# Designing a minibinder for a Pontibacillus SH3 domain-containing protein

Target sequence: MIFEVIKEHQSSQQEPIQLKVGDHVSFTDRLSGPEGWERWIYCYSDETKLEGWVPEQIIYKFKENQGVLMRDYVAKELDVKVGDKFQLIEELNGWIRGRLISSNEEGWLPKDYIEPSRE

Starting minibinder, 92 residues: KKTAKAMSKEELERLAERIRKAAEKAAKSDDKEEIRELLRNAIKYYRELYENSDGEDDEEADVAAYFAAMLFALAKEKGVDVFDVLEELERR

Backbone model:
Amino acid sequence: MIFEVIKEHQSSQQEPIQLKVGDHVSFTDRLSGPEGWERWIYCYSDETKLEGWVPEQIIYKFKENQGVLMRDYVAKELDVKVGDKFQLIEELNGWIRGRLISSNEEGWLPKDYIEPSRE
Amino acid sequence: KKTAKAMSKEELERLAERIRKAAEKAAKSDDKEEIRELLRNAIKYYRELYENSDGEDDEEADVAAYFAAMLFALAKEKGVDVFDVLEELERR
Repeated sequence: MIFEVIKEHQSSQQEPIQLKVGDHVSFTDRLSGPEGWERWIYCYSDETKLEGWVPEQIIYKFKENQGVLMRDYVAKELDVKVGDKFQLIEELNGWIRGRLISSNEEGWLPKDYIEPSRE
Repeated sequence: KKTAKAMSKEELERLAERIRKAAEKAAKSDDKEEIRELLRNAIKYYRELYENSDGEDDEEADVAAYFAAMLFALAKEKGVDVFDVLEELERR
């Protein structure tokens, strides 16, 4: 299903966290994100030394501050302009993962930044 | 904190051993449904172990997590998405 970008987005990420199924992650003492991010967990990867927000649904928590990834996950966000075309893959926690038609790049965008394409 | 399922410690240990043995068999198998069933049992065991703990660090939890990570990676290698199995269990 094809969508159109209605709000510009520019990522501020320098190096997004990348995780593979089976990877072990840790999180500090606070589990949930701030307001609007309650279903995101800020994780640290010992293997890559990267950190970032990860959807709680794909983390299997086995201790209070530790979990195992149940799915591959890359936190990369897309850089987009109004009018760009976007193929939706999935939606999690208010964000959409998909593919930008012009560049064939995959990444995340806020759900509110897109709408169904008219043409 | 609500009482967890009524599974005893002995029952959990037996399930864990069955999961370990089944994982060894699954490493040699291409039967996706067998692997899905193994995942359902493993997820159930790990949830019971976590829910029955006092939240303290536990070497048994560390060992269980190690085997879970191996099992999740094995399942992906065999073409089974662990997240799909988890969502199925939570919706039922």

The site on this Pontibacillus SH3 domain-containing protein combines strands and loops. The target's Tyr60, Phe62, Val68 and Met70 offer aromatic and nonpolar surface, extended by Val21, Gly22, His24, Gln57 and Ile58, while Lys63, Glu64, Arg71 and Asp72 supply charge. The binder meets it with helices 2, 3 and 4 and the loops between them.

Every structure and effect described here is computed, and none is measured. Each mutant is made from, and compared with, the working design, meaning the best design up to that point.

## 1. Y50Q

Introduce Y50Q and what you get is a predicted decline in binding. The binder's Tyr50, on helix 2, lies against the target's Phe62 and Lys63. Glutamine trades those contacts for a hydrogen bond to the backbone of target Lys61, which seems poor compensation for the lost nonpolar cover. The edit is dropped.

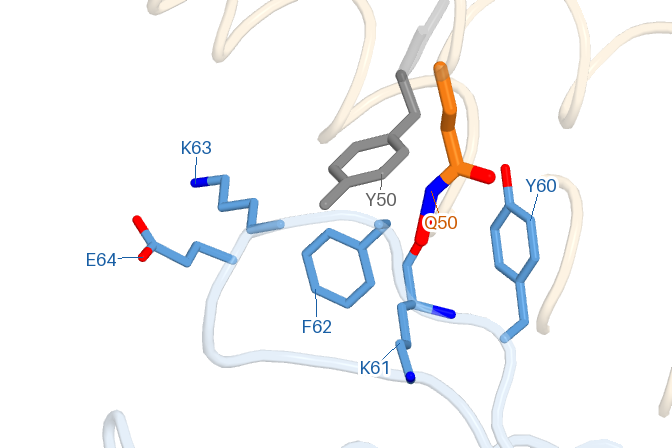
Y50Q near target Tyr60, Lys61, Phe62, Lys63 and Glu64, with the old side chain gray, the new one orange and the target's residues blue. Each close-up shows one of several predicted models, with close polar atoms joined by dashes; the description keeps to bonds found in a majority of the models.

## 2. F72I+K76A

Compared with the working design, F72I+K76A produces much looser predicted binding. On binder helix 3, Phe72 spans the target's Tyr60, Val68 and Met70, while Lys76 touches target Val21 and forms a salt bridge with target Asp72. The edits remove a broad ring and a charge together. Neither replacement can be placed reliably, and either could be responsible.

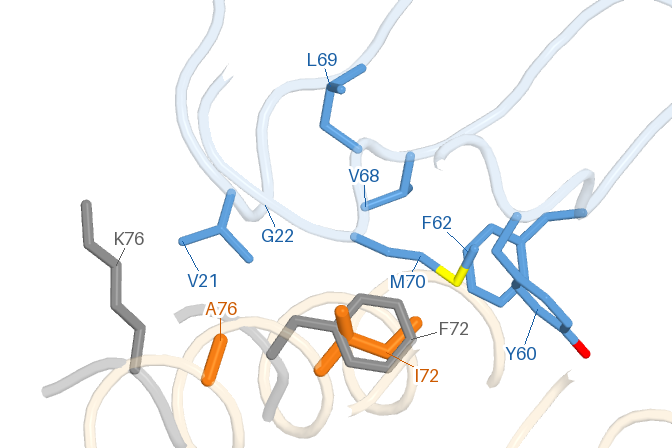
F72I+K76A with target Val21, Gly22, Tyr60, Phe62, Val68 and Met70.

## 3. D57F+D62E

When D57F+D62E is applied, binding is expected to weaken. The binder's Asp57, in the loop before helix 3, and Asp62, on that helix, both pair with target Lys63. Phenylalanine cannot form a salt bridge, and glutamate carries its charge farther out. Disturbed pairing is a plausible cause, though the mutant's pose is uncertain.

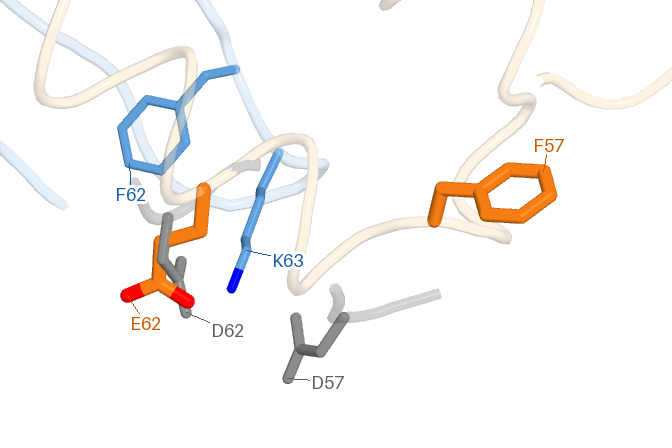
D57F+D62E laid onto the earlier design's pose, beside target Phe62 and Lys63.

## 4. K76I

Introduce K76I and the prediction is a steep decline in binding. Isoleucine could in principle keep a nonpolar contact with target Val21, but it is shorter than lysine and has no charge to offer target Asp72. No dependable pose emerges. As a lone edit, it suggests that binder position 76 needs lysine's charge, its reach, or both.

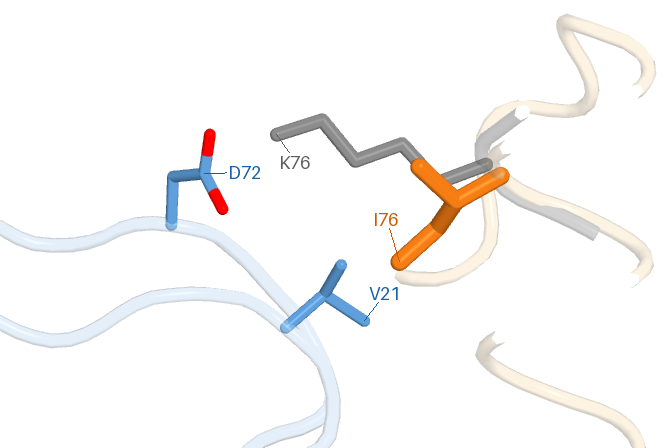
K76I overlaid on the earlier design's pose, with target Val21 and Asp72.

## 5. D58N

D58N, set against the working design, produces looser modelled binding. This binder loop residue only grazes target Lys63, whether it is aspartate or the neutral asparagine. Elsewhere, binder Ala68 gains contact with target Tyr60. These contacts do not explain the decline, and Asp58 stays.

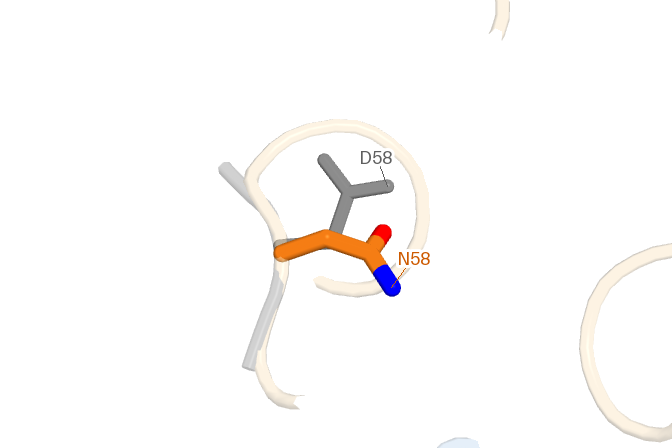
D58N, with no target residue close enough to be drawn.

## 6. D62I+A69G

With D62I+A69G applied, the hold on the target should weaken. Both edits fall on binder helix 3. Isoleucine removes the charge that Asp62 presents to target Lys63, and glycine removes the methyl group that Ala69 rests against target Gly22. Glycine can also loosen a helix. The pose is unresolved, and the two effects cannot be separated.

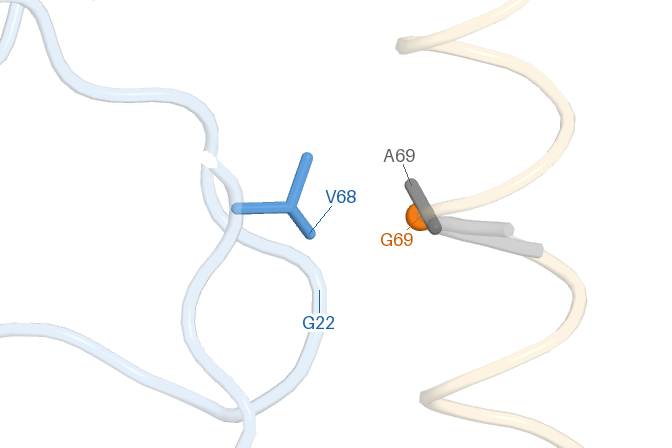
A69G, one edit of the pair, near target Gly22 and Val68.

## 7. Y50L+D57H

Introduce Y50L+D57H and the computed result is a decline in binding. Leucine keeps binder position 50 nonpolar but takes away the ring that meets target Phe62 and Lys63. Histidine at binder position 57 gives up the negative charge that pairs with the same lysine. With no trustworthy pose, the loss cannot be assigned to either edit.

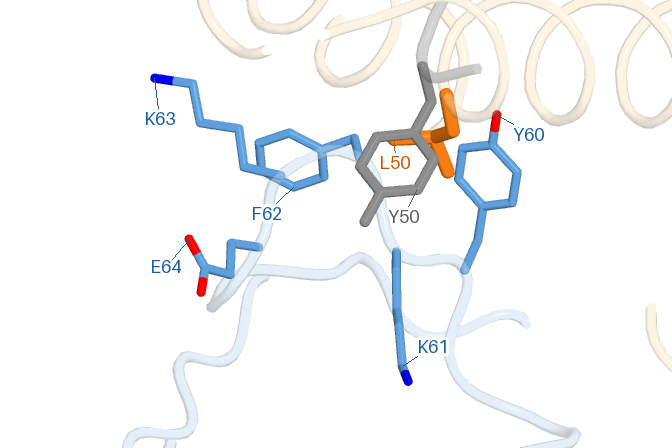
Y50L, one edit of the pair, beside the target stretch from Tyr60 to Glu64.

## 8. F72Y

Relative to the working design, F72Y produces far looser predicted binding. The edit adds just a hydroxyl to the binder ring that contacts target Tyr60, Val68 and Met70, yet the complex no longer takes a clear pose. A likely reading is that this largely nonpolar patch has no room, or no hydrogen-bond partner, for a polar tip.

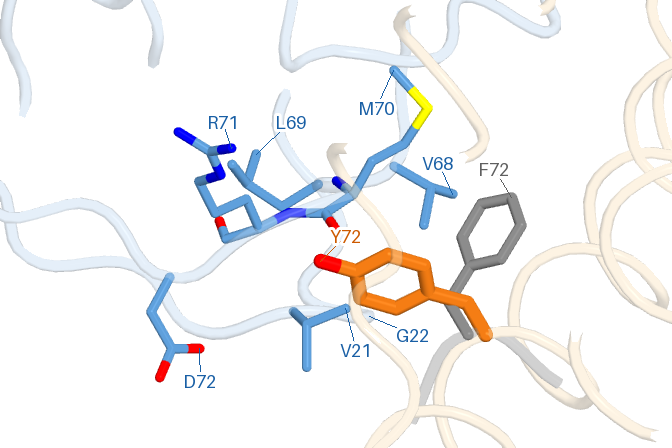
F72Y laid onto the earlier design's pose, among target Val21, Gly22 and Val68 through Asp72.

## 9. V82Q+L86M

When V82Q+L86M is applied, binding is predicted to weaken sharply. Val82 and Leu86, on binder helix 4, both lean on target Met70. Glutamine brings a polar amide to that greasy contact, and methionine replaces a branched side chain with a more flexible one. Either might spoil the fit, but the mutant's placement is too uncertain to tell.

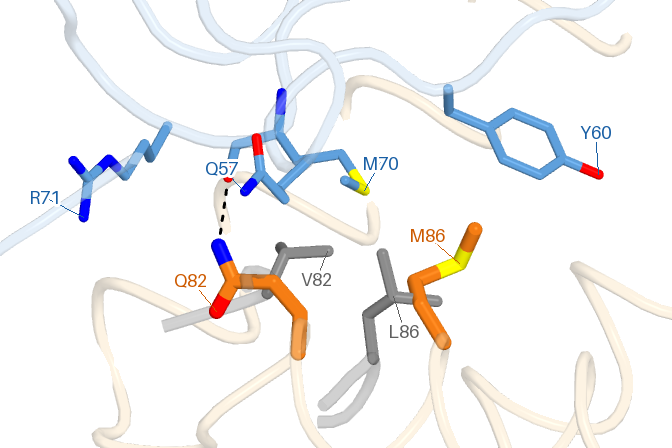
V82Q+L86M with target Gln57, Tyr60, Met70 and Arg71.

## 10. Y50L+D62E

Introduce Y50L+D62E and what follows is a large predicted decline in binding. The binder's Tyr50 and Asp62 both contact target Lys63, one by packing and one by charge, so the pair alters that lysine's surroundings twice. Neither new side chain has a reliable position. All mutants that replace Asp62 have now lost ground, though always with a second edit present. The working design is still the starting sequence.

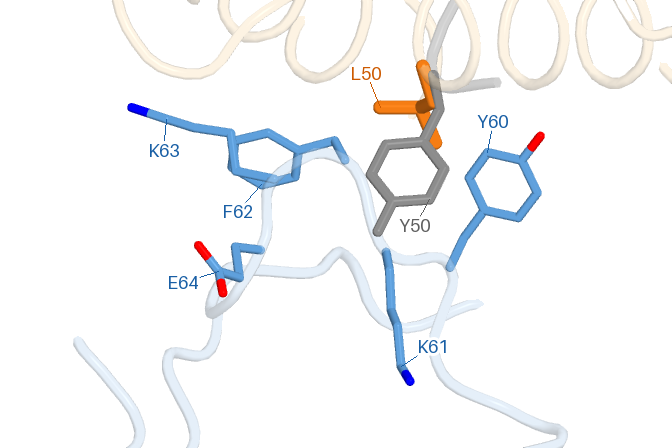
Y50L from this pair, with target Tyr60, Lys61, Phe62, Lys63 and Glu64.

## 11. Y46L+Y50L

Y46L+Y50L, compared with the working design, produces tighter predicted binding. On binder helix 2, Leu46 keeps the contact that Tyr46 makes with target Tyr60, and Leu50 shifts from the target's Phe62 and Lys63 to its Tyr60 and Phe62.

The interface adjusts more widely too. Binder Gly55 forms a backbone-to-backbone hydrogen bond with target Glu64, binder Ala68 reaches target Tyr60, and binder Phe83 reaches target Met70, while the salt bridge from binder Asp81 to target Arg71 is lost. The smaller leucines may let the helix settle better against the target's rings. Since Y50L also appears in two weaker mutants, the credit belongs to the pair. Both edits enter the working design.

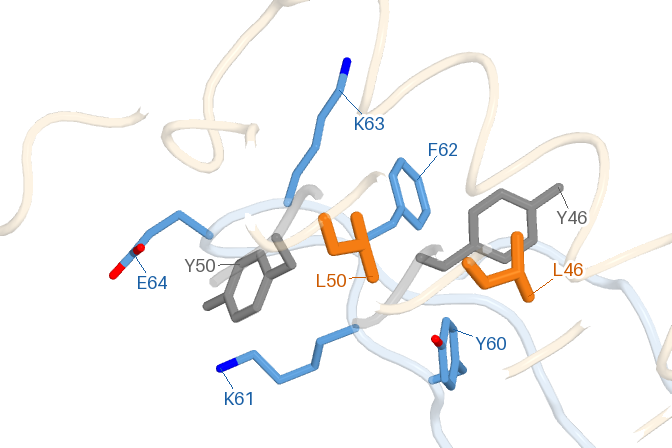
Y46L+Y50L beside target residues Tyr60 through Glu64.

## 12. G55P+F72I

When G55P+F72I is applied, binding should weaken greatly. Proline restricts the backbone and lacks an amide hydrogen, so it could disrupt the bond between binder Gly55 and target Glu64. Isoleucine again removes the binder ring covering target Tyr60, Val68 and Met70. The pose is indeterminate. F72I is common to this mutant and mutant 2, which makes it a suspect without isolating it.

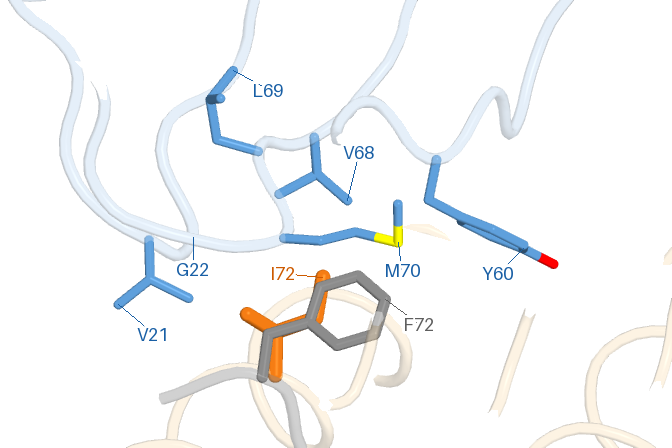
F72I, one edit of the pair, near target Val21, Gly22, Tyr60, Val68, Leu69 and Met70.

## 13. R47F+F83Y

Introduce R47F+F83Y and the modelled outcome is a marked decline in binding. Binder Arg47 by now only brushes target Tyr60, and phenylalanine makes fuller contact there. On helix 4, however, binder Phe83 sits against target Gln57, Ile58 and Met70, whereas tyrosine only skims Gln57, Ile58 and Arg71. The bond from binder Gly55 to target Glu64 also disappears. The lost packing at 83 may outweigh the new contact at 47, although neither edit is tested alone.

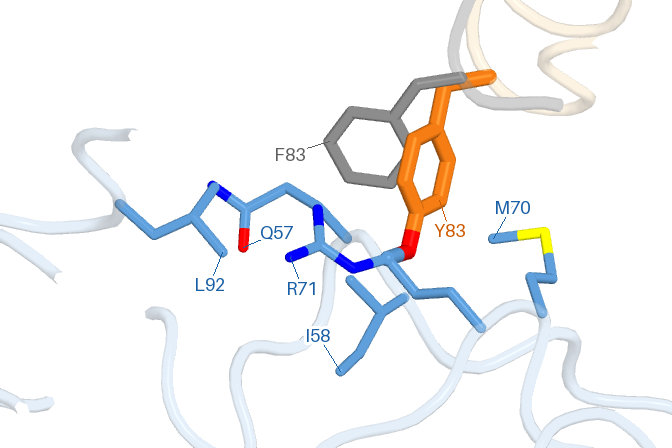
F83Y, one edit of the pair, with target Gln57, Ile58, Met70, Arg71 and Leu92.

## 14. D57A

Against the working design, D57A produces much looser computed binding. The binder's salt bridge from position 57 to target Lys63 gives way to a faint touch. Binder Gly55 loses its bond to target Glu64, and binder Ala68 and Phe72 both leave target Tyr60. Contacts gained between binder Ala69 and target Val68, and between binder Asp81 and target Arg71, do not make up for this. The aspartate appears to help seat the wider interface, which also fits the declines with phenylalanine and histidine here.

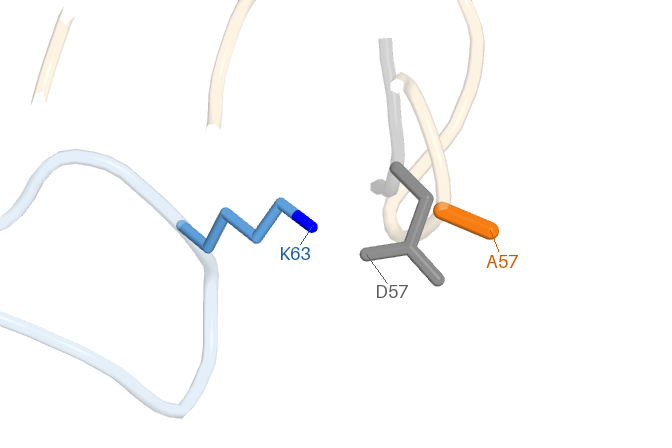
D57A beside target Lys63.

## 15. F72V

When F72V is applied, predicted binding weakens severely. Valine is nonpolar but probably too short to span target Tyr60, Val68 and Met70 as the binder's phenylalanine does, and the mutant has no well-defined pose. Together with the isoleucine and tyrosine results, this suggests that the patch selects for shape as well as hydrophobicity. Phe72 stays.

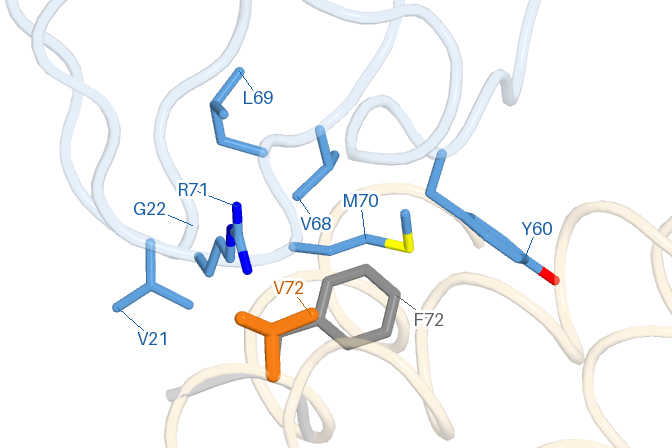
F72V superimposed on the earlier design's pose, with target Val21, Gly22, Tyr60 and Val68 through Arg71.

## 16. A69S

Introduce A69S and what you get is a predicted improvement in binding. On binder helix 3, serine keeps alanine's close contact with target Gly22 and adds a hydrogen bond to that residue's backbone. Glycine leaves its backbone accessible, so a small hydroxyl can reach it with little added bulk. That bond is the likely source of the gain, and the edit joins the working design.

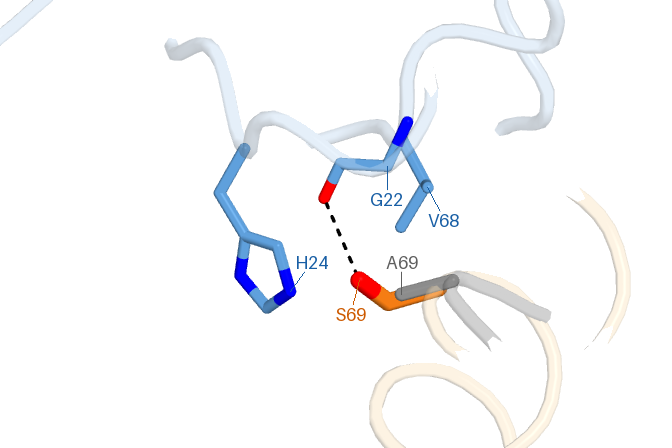
A69S with target Gly22, His24 and Val68.

## 17. R40F+A65G

R40F+A65G, compared with the working design, produces tighter modelled binding. Binder position 40, on helix 2, has no lasting target contact as either residue. On helix 3, Ala65 touches target Phe62, whereas Gly65 hydrogen-bonds through its backbone to target His24.

Binder Ser69 also gains a hydrogen bond to His24, and binder Leu86 reaches target Tyr60. Against that, binder Val82 leaves target Met70, and binder Glu56 comes near the like-charged target Glu64. Removing the methyl group may give His24 access to the helix, but an indirect effect of Phe40 cannot be excluded. Both edits are carried forward.

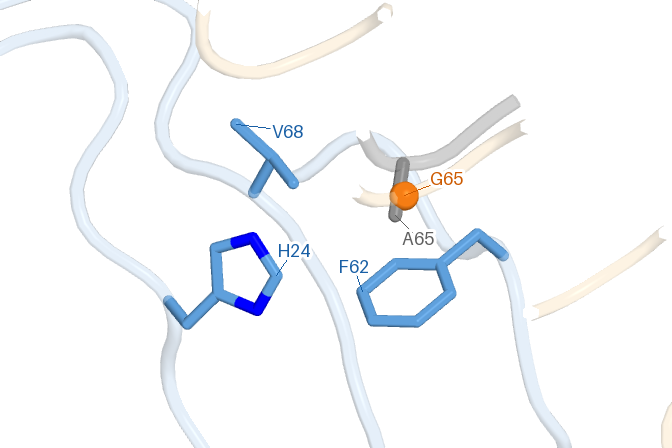
A65G, one edit of the pair, near target His24, Phe62 and Val68.

## 18. A61H

When A61H is applied, binding should persist about unchanged. Histidine on binder helix 3 contacts target Lys63, as alanine does. Binder Asp58 now meets that lysine, binder Ser69 reaches target Val68, and binder Glu56 no longer crowds target Glu64. Meanwhile, the binder loses the Asp57 salt bridge and the Gly55 backbone bond. The gains and losses seem to cancel, so those loop contacts may be replaceable in some settings. The working design keeps Ala61.

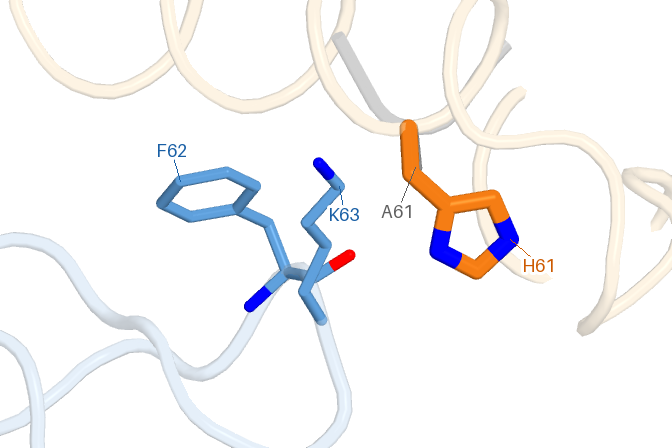
A61H beside target Phe62 and Lys63.

## 19. L46F+K76R

Introduce L46F+K76R and the prediction is a large decline in binding. Locally, little changes: binder Phe46 still meets target Tyr60, and binder Arg76 retains the contact with target Val21 and the salt bridge to target Asp72. Farther off, the binder loses the Gly55 bond to target Glu64, the Asp57 bridge to target Lys63 and the unfavorable approach of Glu56, while its Ser69 gains target Val68. Mutant 18 shows these same shifts without a penalty, so the contacts leave this decline unexplained. Neither edit is kept.

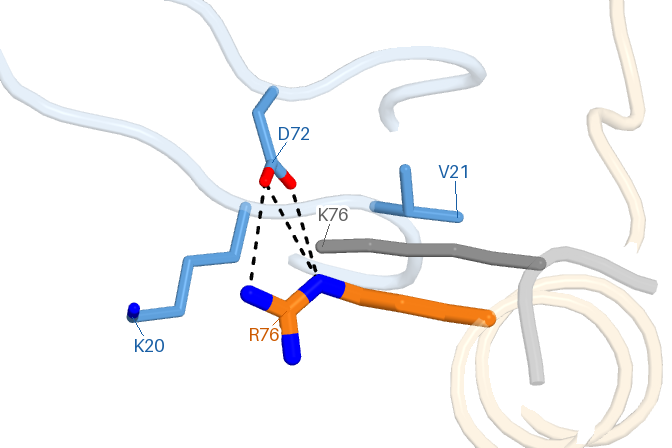
K76R, one edit of the pair, with target Lys20, Val21 and Asp72.

## The final design

The best design overall is mutant 17, which carries R40F+Y46L+Y50L+A65G+A69S. It is predicted to bind far better than the start, and its interface is modelled with confidence.

Final sequence: KKTAKAMSKEELERLAERIRKAAEKAAKSDDKEEIRELLFNAIKYLRELLENSDGEDDEEADVAGYFASMLFALAKEKGVDVFDVLEELERR

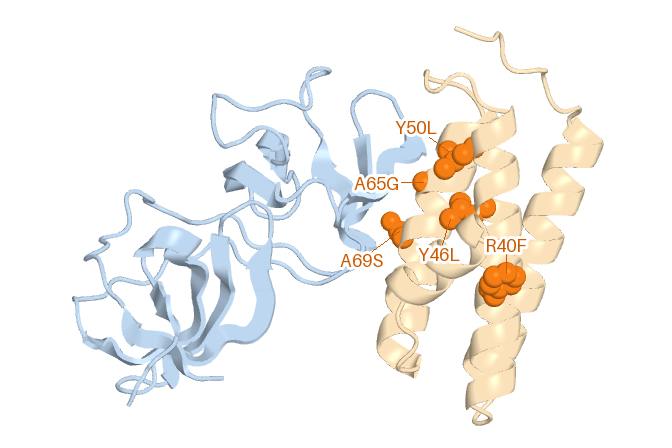
The whole final complex, with the target pale blue, the binder pale orange and the side chains that differ from the start as orange spheres.

## What this target wants from a binder

The predictions favor closely fitted nonpolar side chains over the target's Tyr60, Phe62, Val68 and Met70. Binder position 72 prefers phenylalanine, and leucines at 46 and 50 work as a pair. Phe83 and Leu86 complete the cover of target Met70, though the evidence for them comes from double edits.

Facing target Gly22 and His24, the predictions favor small residues that allow hydrogen bonds: serine at binder position 69 and, less certainly, glycine at 65. At the edges they favor complementary charge, with binder Asp57 and probably Asp62 toward target Lys63, and binder Lys76 toward target Asp72.

The changes to avoid, on these predictions, are shrinking or hydroxylating binder Phe72, putting glutamine at 50, and neutralizing Asp57, Asp58 or Lys76. Polar replacements at binder positions 82 and 83 also look risky. Even similar side chains deserve caution, since the mutants containing D62E or K76R all lose predicted binding, though each has a second edit that may be responsible.